# Reviewing a minibinder against a Photobacterium leiognathi antitoxin domain

The surface this binder covers is a mostly helical patch on the antitoxin Xre/MbcA/ParS-like toxin-binding domain-containing protein of Photobacterium leiognathi. It mixes phenylalanine, leucine and proline side chains with polar and acidic ones. Nothing here comes from an experiment: structures and binding effects alike are computed.

Target sequence: MSVLKSIVSKDGVITPDCLAKALGIDLDKLASLIGVPHLFLVEPDLISTPQCQIKLNNFAKIMYFIVRWSGSALHACTWYCTEPLAEFGGITAEQLFKQERYDALMHYFAHLRSGGYA

Starting binder, 67 residues: MPLSEDLYIILYAFGLALAKAGLSKKEREEVLSELKEIIKEGMKKGESLEEIYRKAKKYVEEYLKKR

Here is the predicted structure of the unmutated complex.
Amino acid sequence: MSVLKSIVSKDGVITPDCLAKALGIDLDKLASLIGVPHLFLVEPDLISTPQCQIKLNNFAKIMYFIVRWSGSALHACTWYCTEPLAEFGGITAEQLFKQERYDALMHYFAHLRSGGYA
Amino acid sequence: MPLSEDLYIILYAFGLALAKAGLSKKEREEVLSELKEIIKEGMKKGESLEEIYRKAKKYVEEYLKKR
């Protein structure tokens, strides 16, 4: 995905600064959205851990889908935090993400893209 | 006593940094054992994750400087 290419450093590490900039938010907001301490987005040795990179990679993929059909990063971030998802009992994408249910979110977006849910 | 996920990630990151700096397995285990004590003491004192990380990082930097 082109968003992932633009935010990945040459050693394959997602850069939180570039991801936040692409979404028009600061690092504090990014940390809040993905549920990690701010420290984990500023210290290079912590950023590059597999644990942080899994969260950053999945968040980038999820936001890519929401931005594309919502039309803007602002609308995407708002939807991510606030839209109750009936298929998941009314919890938000943010809640699913913080439960580490990345595959559930990706499958949900795949169904939206296919047009199966008007 | 099991560490929180955040503190485990911090120890993991320091272990990688020590290996990259060329420490032997024995040296890395000695440093990581001391880091675990720094973390335990910080938790007892109610220190924040950032305070604990800063102390641990200072210890590692001073250790590498003296090698």
């Amino acid at each position: 995905m082109s968003v992932l290419k633009s935010i990945v450093s040459k050693d394959g590490v997602i850069t939180p600064d570039c991801l936040a900039k692409a979404l028009g938010i600061d690092l504090d907001k990014l940390a809040s959205l993905i549920g990690v301490p701010h420290l984990f987005l500023v210290e290079p040795d912590l950023i590059s851990t597999p644990q942080c990179q899994i969260k950053l990679n999945n968040f980038a993929k999820i936001m890519y889908f929401i931005v594309r059909w919502s039309g803007s990063a602002l609308h995407a971030c708002t939807w991510y935090c606030t839209e109750p998802l009936a298929e998941f009992g009314g919890i938000t994408a943010e809640q699913l993400f913080k439960q580490e249910r990345y595959d559930a979110l990706m499958h949900y977006f795949a169904h939206l893209r296919s047009g199966g849910y008007a | 006593m099991p560490l929180s996920e955040d503190l485990y990630i911090i120890l993991y990151a320091f272990g990688l940094a020590l290996a990259k700096a060329g420490l032997s397995k024995k040296e890395r285990e000695e440093v990581l054992s001391e880091l675990k004590e720094i973390i335990k003491e910080g938790m007892k004192k109610g220190e924040s994750l950032e305070e604990i990380y800063r102390k641990a990082k200072k210890y590692v930097e001073e250790y590498l400087k003296k090698r």

The binder approaches with its first and third helices. From helix 1, D6, I9 and I10 surround target F40, Y12 rests on target P50, A13 meets target D45, and E5 lies near the similarly charged target E100. From helix 3, L49 covers target P37 and L39, Y53 lies across target L39, E43 and L46, and K57 forms a salt bridge with target E43.

Each variant is built from the best design so far, the incumbent, and compared with it.

## Y53F

Here is the call for Y53F: predicted binding is down. In the starting design, this helix 3 tyrosine sits against target L39, E43 and L46 and hydrogen-bonds to E43. Phenylalanine keeps the ring but lacks the hydroxyl, and the variant has no reliable bound arrangement. That suggests the polar tip helps seat the ring beside an acidic residue. Y53 stays.

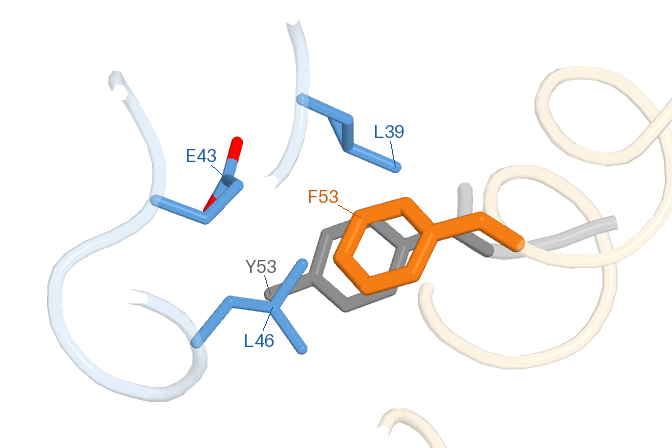
Y53F beside target L39, E43 and L46, with the old side chain in gray, the new one in orange and target residues in blue. The close-ups each come from a single predicted structure, whose polar contacts are dashed; the text follows the consensus of the predictions, so the two can differ.

## A17V

Taken on its own, A17V appears to favor binding strongly in the prediction. Alanine at this helix 1 position makes no lasting contact, whereas valine reaches target D45. The added methyl groups plausibly fill space that alanine leaves open. A17V is carried forward.

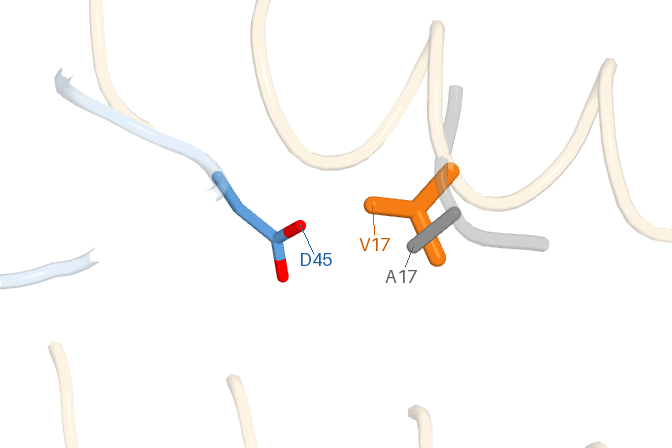
A17V beside target D45.

## D6F/Y8M/V17A

Carrying D6F/Y8M/V17A, the design is predicted to bind more weakly than the incumbent. All three positions are on helix 1. F6 keeps the aspartate's contacts with target P37 and F40 and adds target V36, while neither residue at position 8 engages steadily. Binder I10 gains contact with target L46, but A17 gives up target D45.

Undoing the helpful valine is the likeliest cost, though the other substitutions cannot be judged separately. None is kept.

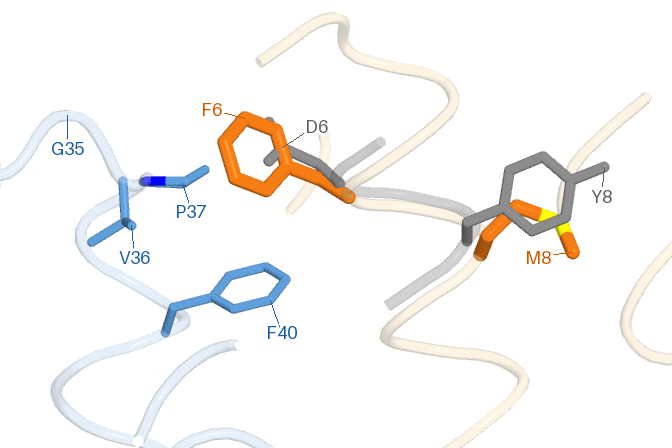
D6F and Y8M with target G35, V36, P37 and F40.

## I9M/V17P/Y53L

The call for I9M/V17P/Y53L is that predicted binding falls sharply. In the incumbent, I9 contacts target F40, T49 and Q51, V17 meets target D45, and Y53 spans target L39, E43 and L46. The variant cannot be placed with confidence. Proline may distort helix 1, since it lacks a backbone hydrogen-bond donor, and leucine removes the ring from helix 3, but the blame cannot be divided. The incumbent stands.

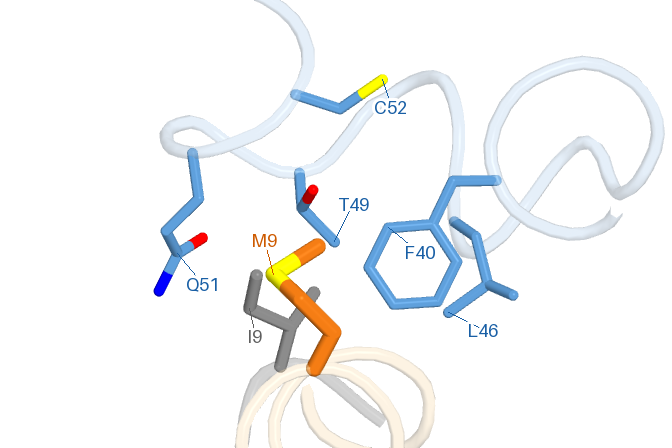
I9M, with the variant overlaid on the earlier pose, among target F40, L46, T49, Q51 and C52.

## E50V

By itself, E50V appears to disfavor modelled binding heavily. This helix 3 glutamate only grazes target L39, yet valine leaves no dependable complex. So light a contact does not explain the loss. Valine's lower preference for helices or the removal of a surface charge might contribute. E50 is retained.

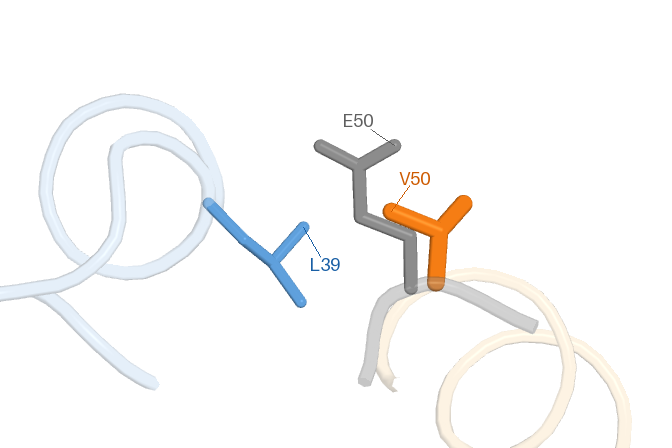
E50V beside target L39.

## A13M

With A13M, the design is expected to be a much weaker binder than the incumbent. A13, on helix 1, sits just within reach of target D45, L46 and T49. With methionine there, no convincing pose emerges. Alanine's faint contacts could be read as room to grow, but more likely the helix passes too close to the target to admit a long side chain. A13 stays.

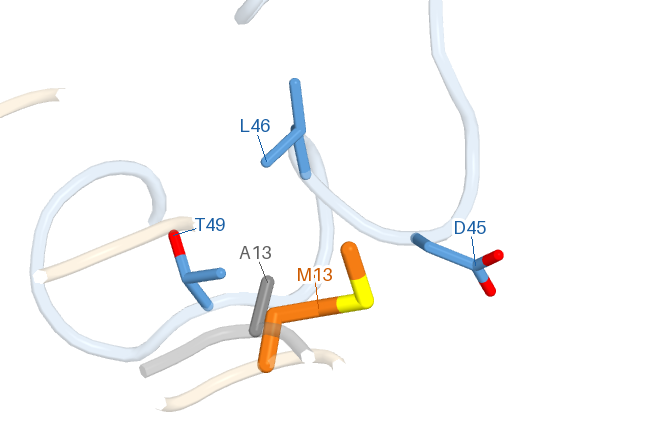
A13M with target D45, L46 and T49.

## E61D

For E61D, the call is that predicted binding goes up. Neither glutamate nor the shorter aspartate at this helix 3 position holds a contact with the target. Elsewhere, binder L49 leaves target L39, and binder K57 loses its salt bridge to target E43. These changes do not account for the gain, although they suggest that the salt bridge is dispensable. E61D joins A17V in the incumbent.

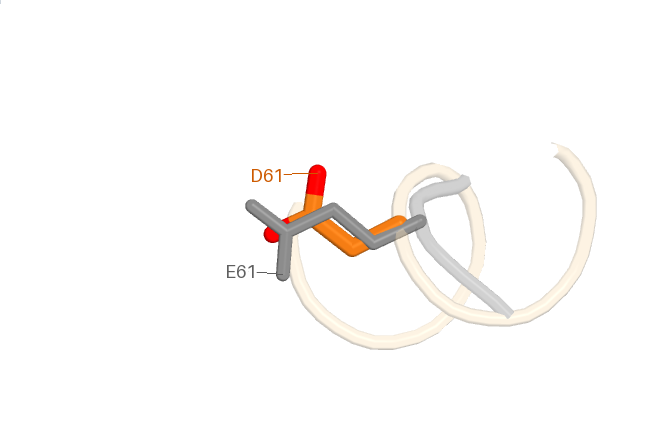
E61D, with no target residue near enough to be drawn.

## A13P/E50A/Y53K

Taken together, A13P/E50A/Y53K appears to disfavor computed binding severely. The light contacts of binder A13 and E50, and the firmer seat of Y53 on target L39, E43 and L46, give way to an uncertain placement. Lysine could in principle pair with target E43, but it offers the neighboring leucines no flat ring, and proline threatens helix 1. Any of the three may contribute, and all are dropped.

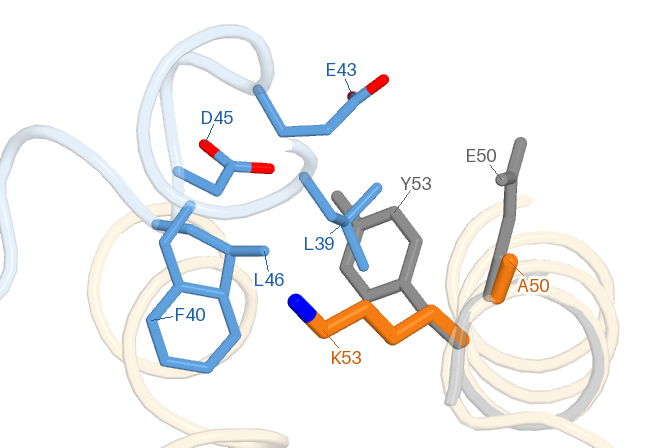
Y53K and E50A, with the variant overlaid on the earlier pose, near target L39, F40, E43, D45 and L46.

## Y12F/L16G

Carrying Y12F/L16G, the binder is probably weaker than the incumbent, according to the prediction. On helix 1, Y12 contacts target P50 and Q51, while F12 keeps only P50. L16 brushes the same proline, and G16 makes no steady contact. Thinner coverage of this end of the patch could explain the decline, as could glycine's tendency to loosen a helix. Neither substitution is adopted.

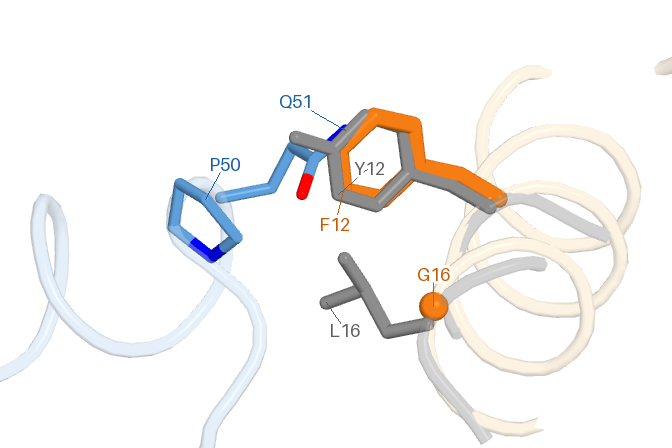
Y12F and L16G with target P50 and Q51.

## I9Q/I10V/Y53N

Here is the call for I9Q/I10V/Y53N: modelled binding is far down. Both helix 1 isoleucines lie against target F40 in the incumbent, and Y53 covers target L39, E43 and L46. The variant finds no trustworthy pose. Two polar amides and a shortened side chain probably leave too little nonpolar surface to match the target's. The incumbent is unchanged.

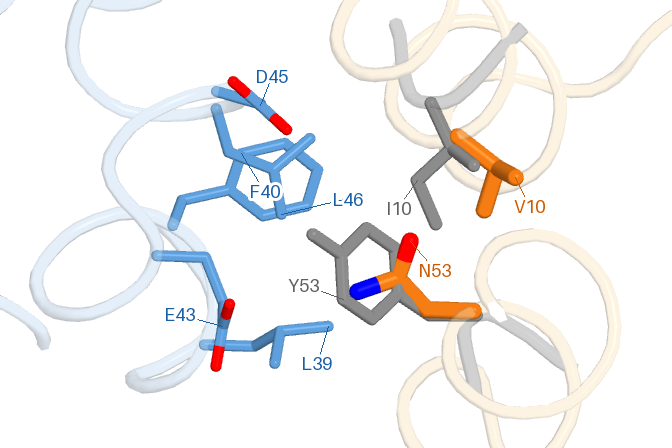
Y53N and I10V, with the variant overlaid on the earlier pose, near target L39, F40, E43, D45 and L46.

## D6W/A13H/Y53R

As a set, D6W/A13H/Y53R is predicted to disfavor binding strongly. Beforehand, D6 rests on target P37 and F40, A13 skims target D45, L46 and T49, and Y53 holds its usual seat. Afterward, the binder has no well-defined position. Crowding at position 13 would agree with A13M, and losing the tyrosine would agree with Y53F. Tryptophan's own effect is unknown, and the set is discarded.

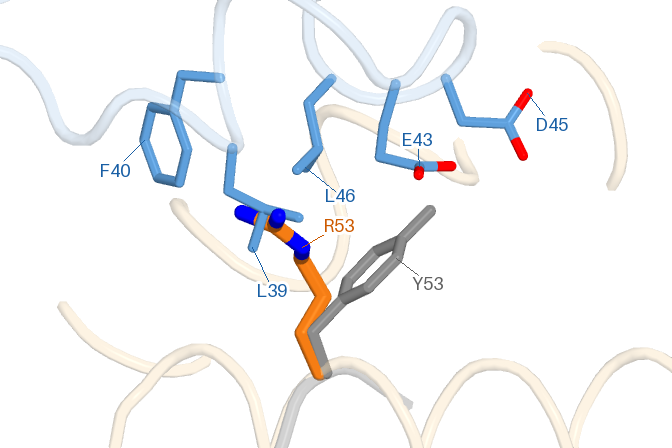
Y53R, with the variant overlaid on the earlier pose, near target L39, F40, E43, D45 and L46.

## E5I/Y8F/E50D

With E5I/Y8F/E50D, the design is expected to bind far more weakly than the incumbent. E5 lies near target E100, while Y8 and E50 make only glancing contact with target Q51 and L39, respectively. Removing a like-charge pairing looks helpful and the other changes look conservative, yet no credible complex results. The contacts offer no clear reason, though E50V also points to sensitivity at binder position 50. Nothing is carried forward.

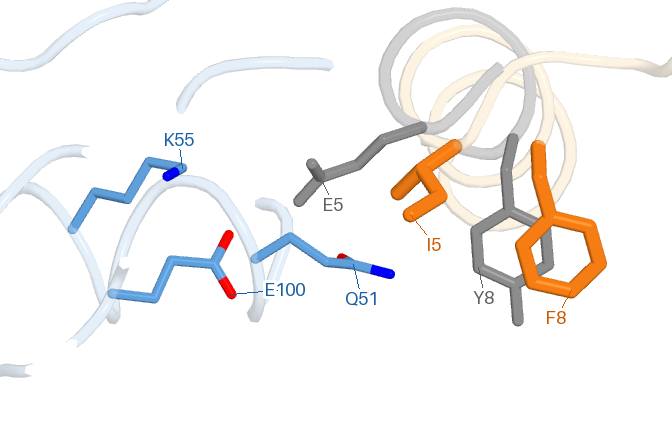
E5I and Y8F, with the variant overlaid on the earlier pose, near target Q51, K55 and E100.

## Y12L/L49K/K57N

The call for Y12L/L49K/K57N is a steep drop in predicted binding. The binder also adopts a different pose. Position 12 moves from target P50 and Q51 to target M63, Y64 and V67. Position 49 leaves target P37 and F40 and merely brushes target G12, while position 57 trades a faint contact with target D45 for equally faint ones with target M1 and L4.

Putting a charge where leucine covers nonpolar rings may undermine the original pose, but L49K is not tested alone. The incumbent remains.

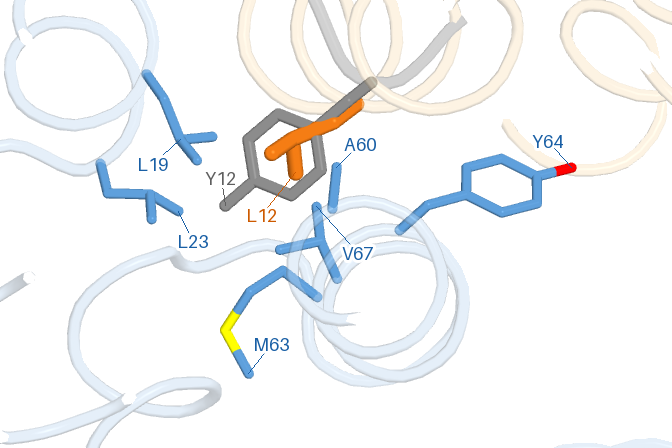
Y12L, with the old binder overlaid on the new pose, among target L19, L23, A60, M63, Y64 and V67.

## E5K/I9V

Taken as a pair, E5K/I9V appears to favor computed binding. On helix 1, K5 replaces the like-charge approach to target E100 with a salt bridge, although it also comes near the positive target K55. The smaller V9 still contacts target F40, T49 and Q51, while binder I10 loses target F40. Charge pairing is an appealing explanation, but its share cannot be separated from the valine's. Both enter the incumbent.

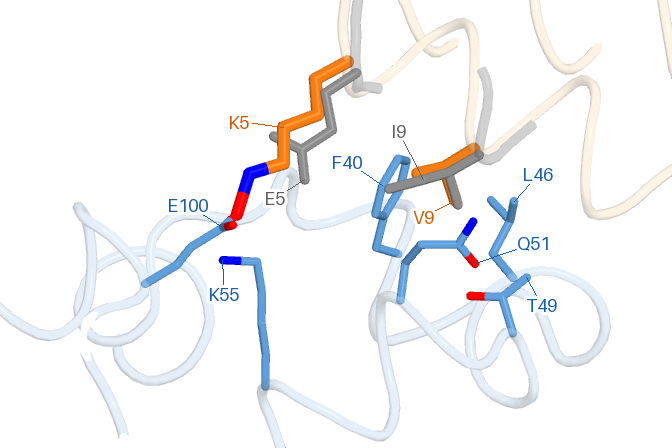
I9V and E5K with target F40, L46, T49, Q51, K55 and E100.

## L3F/Y12T/E47D

Carrying L3F/Y12T/E47D, the design is predicted to be a stronger binder than the incumbent. Binder positions 3 and 47 are in loops and have no stable target contact before or after. On helix 1, T12 exchanges target P50 for target T49, stays against target Q51 and forms a hydrogen bond with it. Binder A13 now settles onto target D45 and L46, and binder E50 onto target L39.

A compact polar residue may let the helices sit closer, though the loop substitutions could also matter. All three are kept.

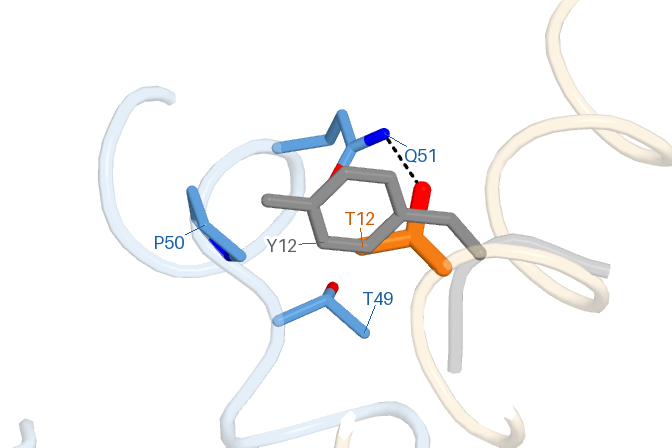
Y12T with target T49, P50 and Q51.

## L16Q

For L16Q, the call is that predicted binding stays about flat. Leucine grazes target P50, and glutamine makes similarly light contact with target S48, T49 and P50. This helix 1 position seems to lie on the rim, where either a polar or a nonpolar side chain can serve. The incumbent keeps L16.

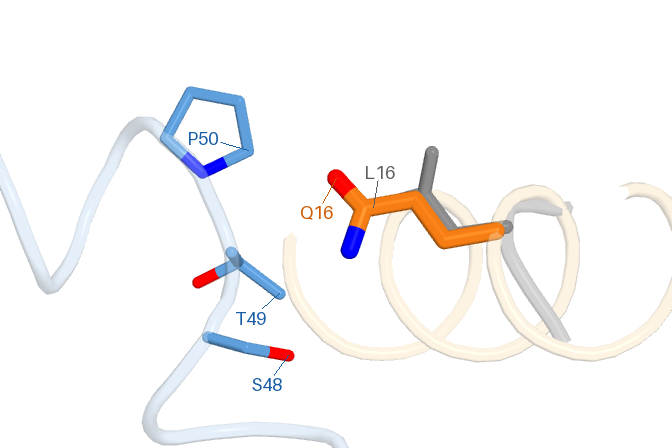
L16Q with target S48, T49 and P50.

## A13Y

On its own, A13Y appears to disfavor modelled binding by a wide margin. The incumbent's alanine fits against target D45 and L46, and tyrosine leaves the bound arrangement unresolved. As with methionine, the likely cause is bulk that holds helix 1 away from the target. A13 is retained.

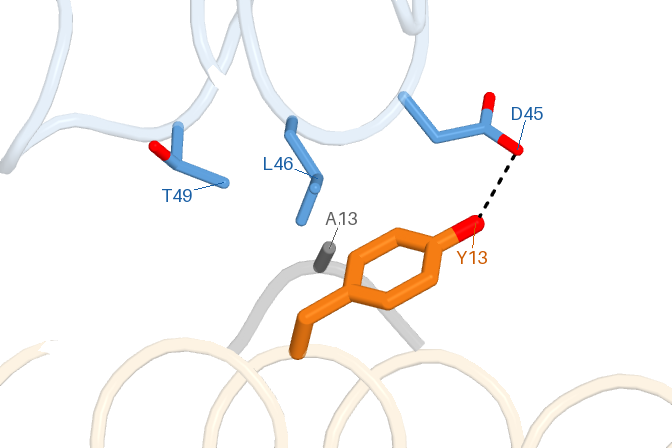
A13Y with target D45, L46 and T49.

## The resulting design: L3F/E5K/I9V/Y12T/A17V/E47D/E61D

The best design overall is the incumbent established by L3F/Y12T/E47D. It is predicted to bind far better than the starting design, and its interface is modelled with confidence.

Final sequence: MPFSKDLYVILTAFGLVLAKAGLSKKEREEVLSELKEIIKEGMKKGDSLEEIYRKAKKYVDEYLKKR

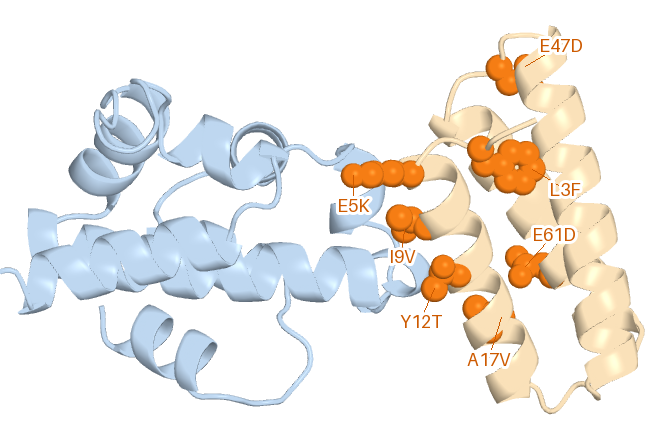
The whole final complex, with the target in pale blue, the binder in pale orange and side chains that differ from the start as orange spheres.

## What this target wants from a binder

Along binder helix 1, the predictions favor compact side chains: valine at 9 against target F40, T49 and Q51, alanine at 13 against target D45 and L46, and valine at 17 reaching target D45. They also favor designs with lysine at 5 to pair with target E100 and threonine at 12 to hydrogen-bond with target Q51. Single substitutions support A13 and V17, whereas K5, V9 and T12 succeed only in combinations. Binder D6 covers target P37 and F40, and its alternatives are never tested alone.

On helix 3, the predictions favor tyrosine at 53, with its ring on target L39 and L46 and its hydroxyl available to target E43. That hydrogen bond appears in the starting and final designs, though not in every incumbent between. Leucine at 49 suits target P37 and F40, and glutamate at 50, beside target L39, is worth keeping. Aspartate at 61 is favored for reasons the contacts do not reveal.

The predictions argue most directly against bulk at binder position 13 and against replacing binder Y53 or E50. Evidence from combined substitutions also discourages proline or glycine in helix 1, and polar or charged replacements for the nonpolar residues facing target F40.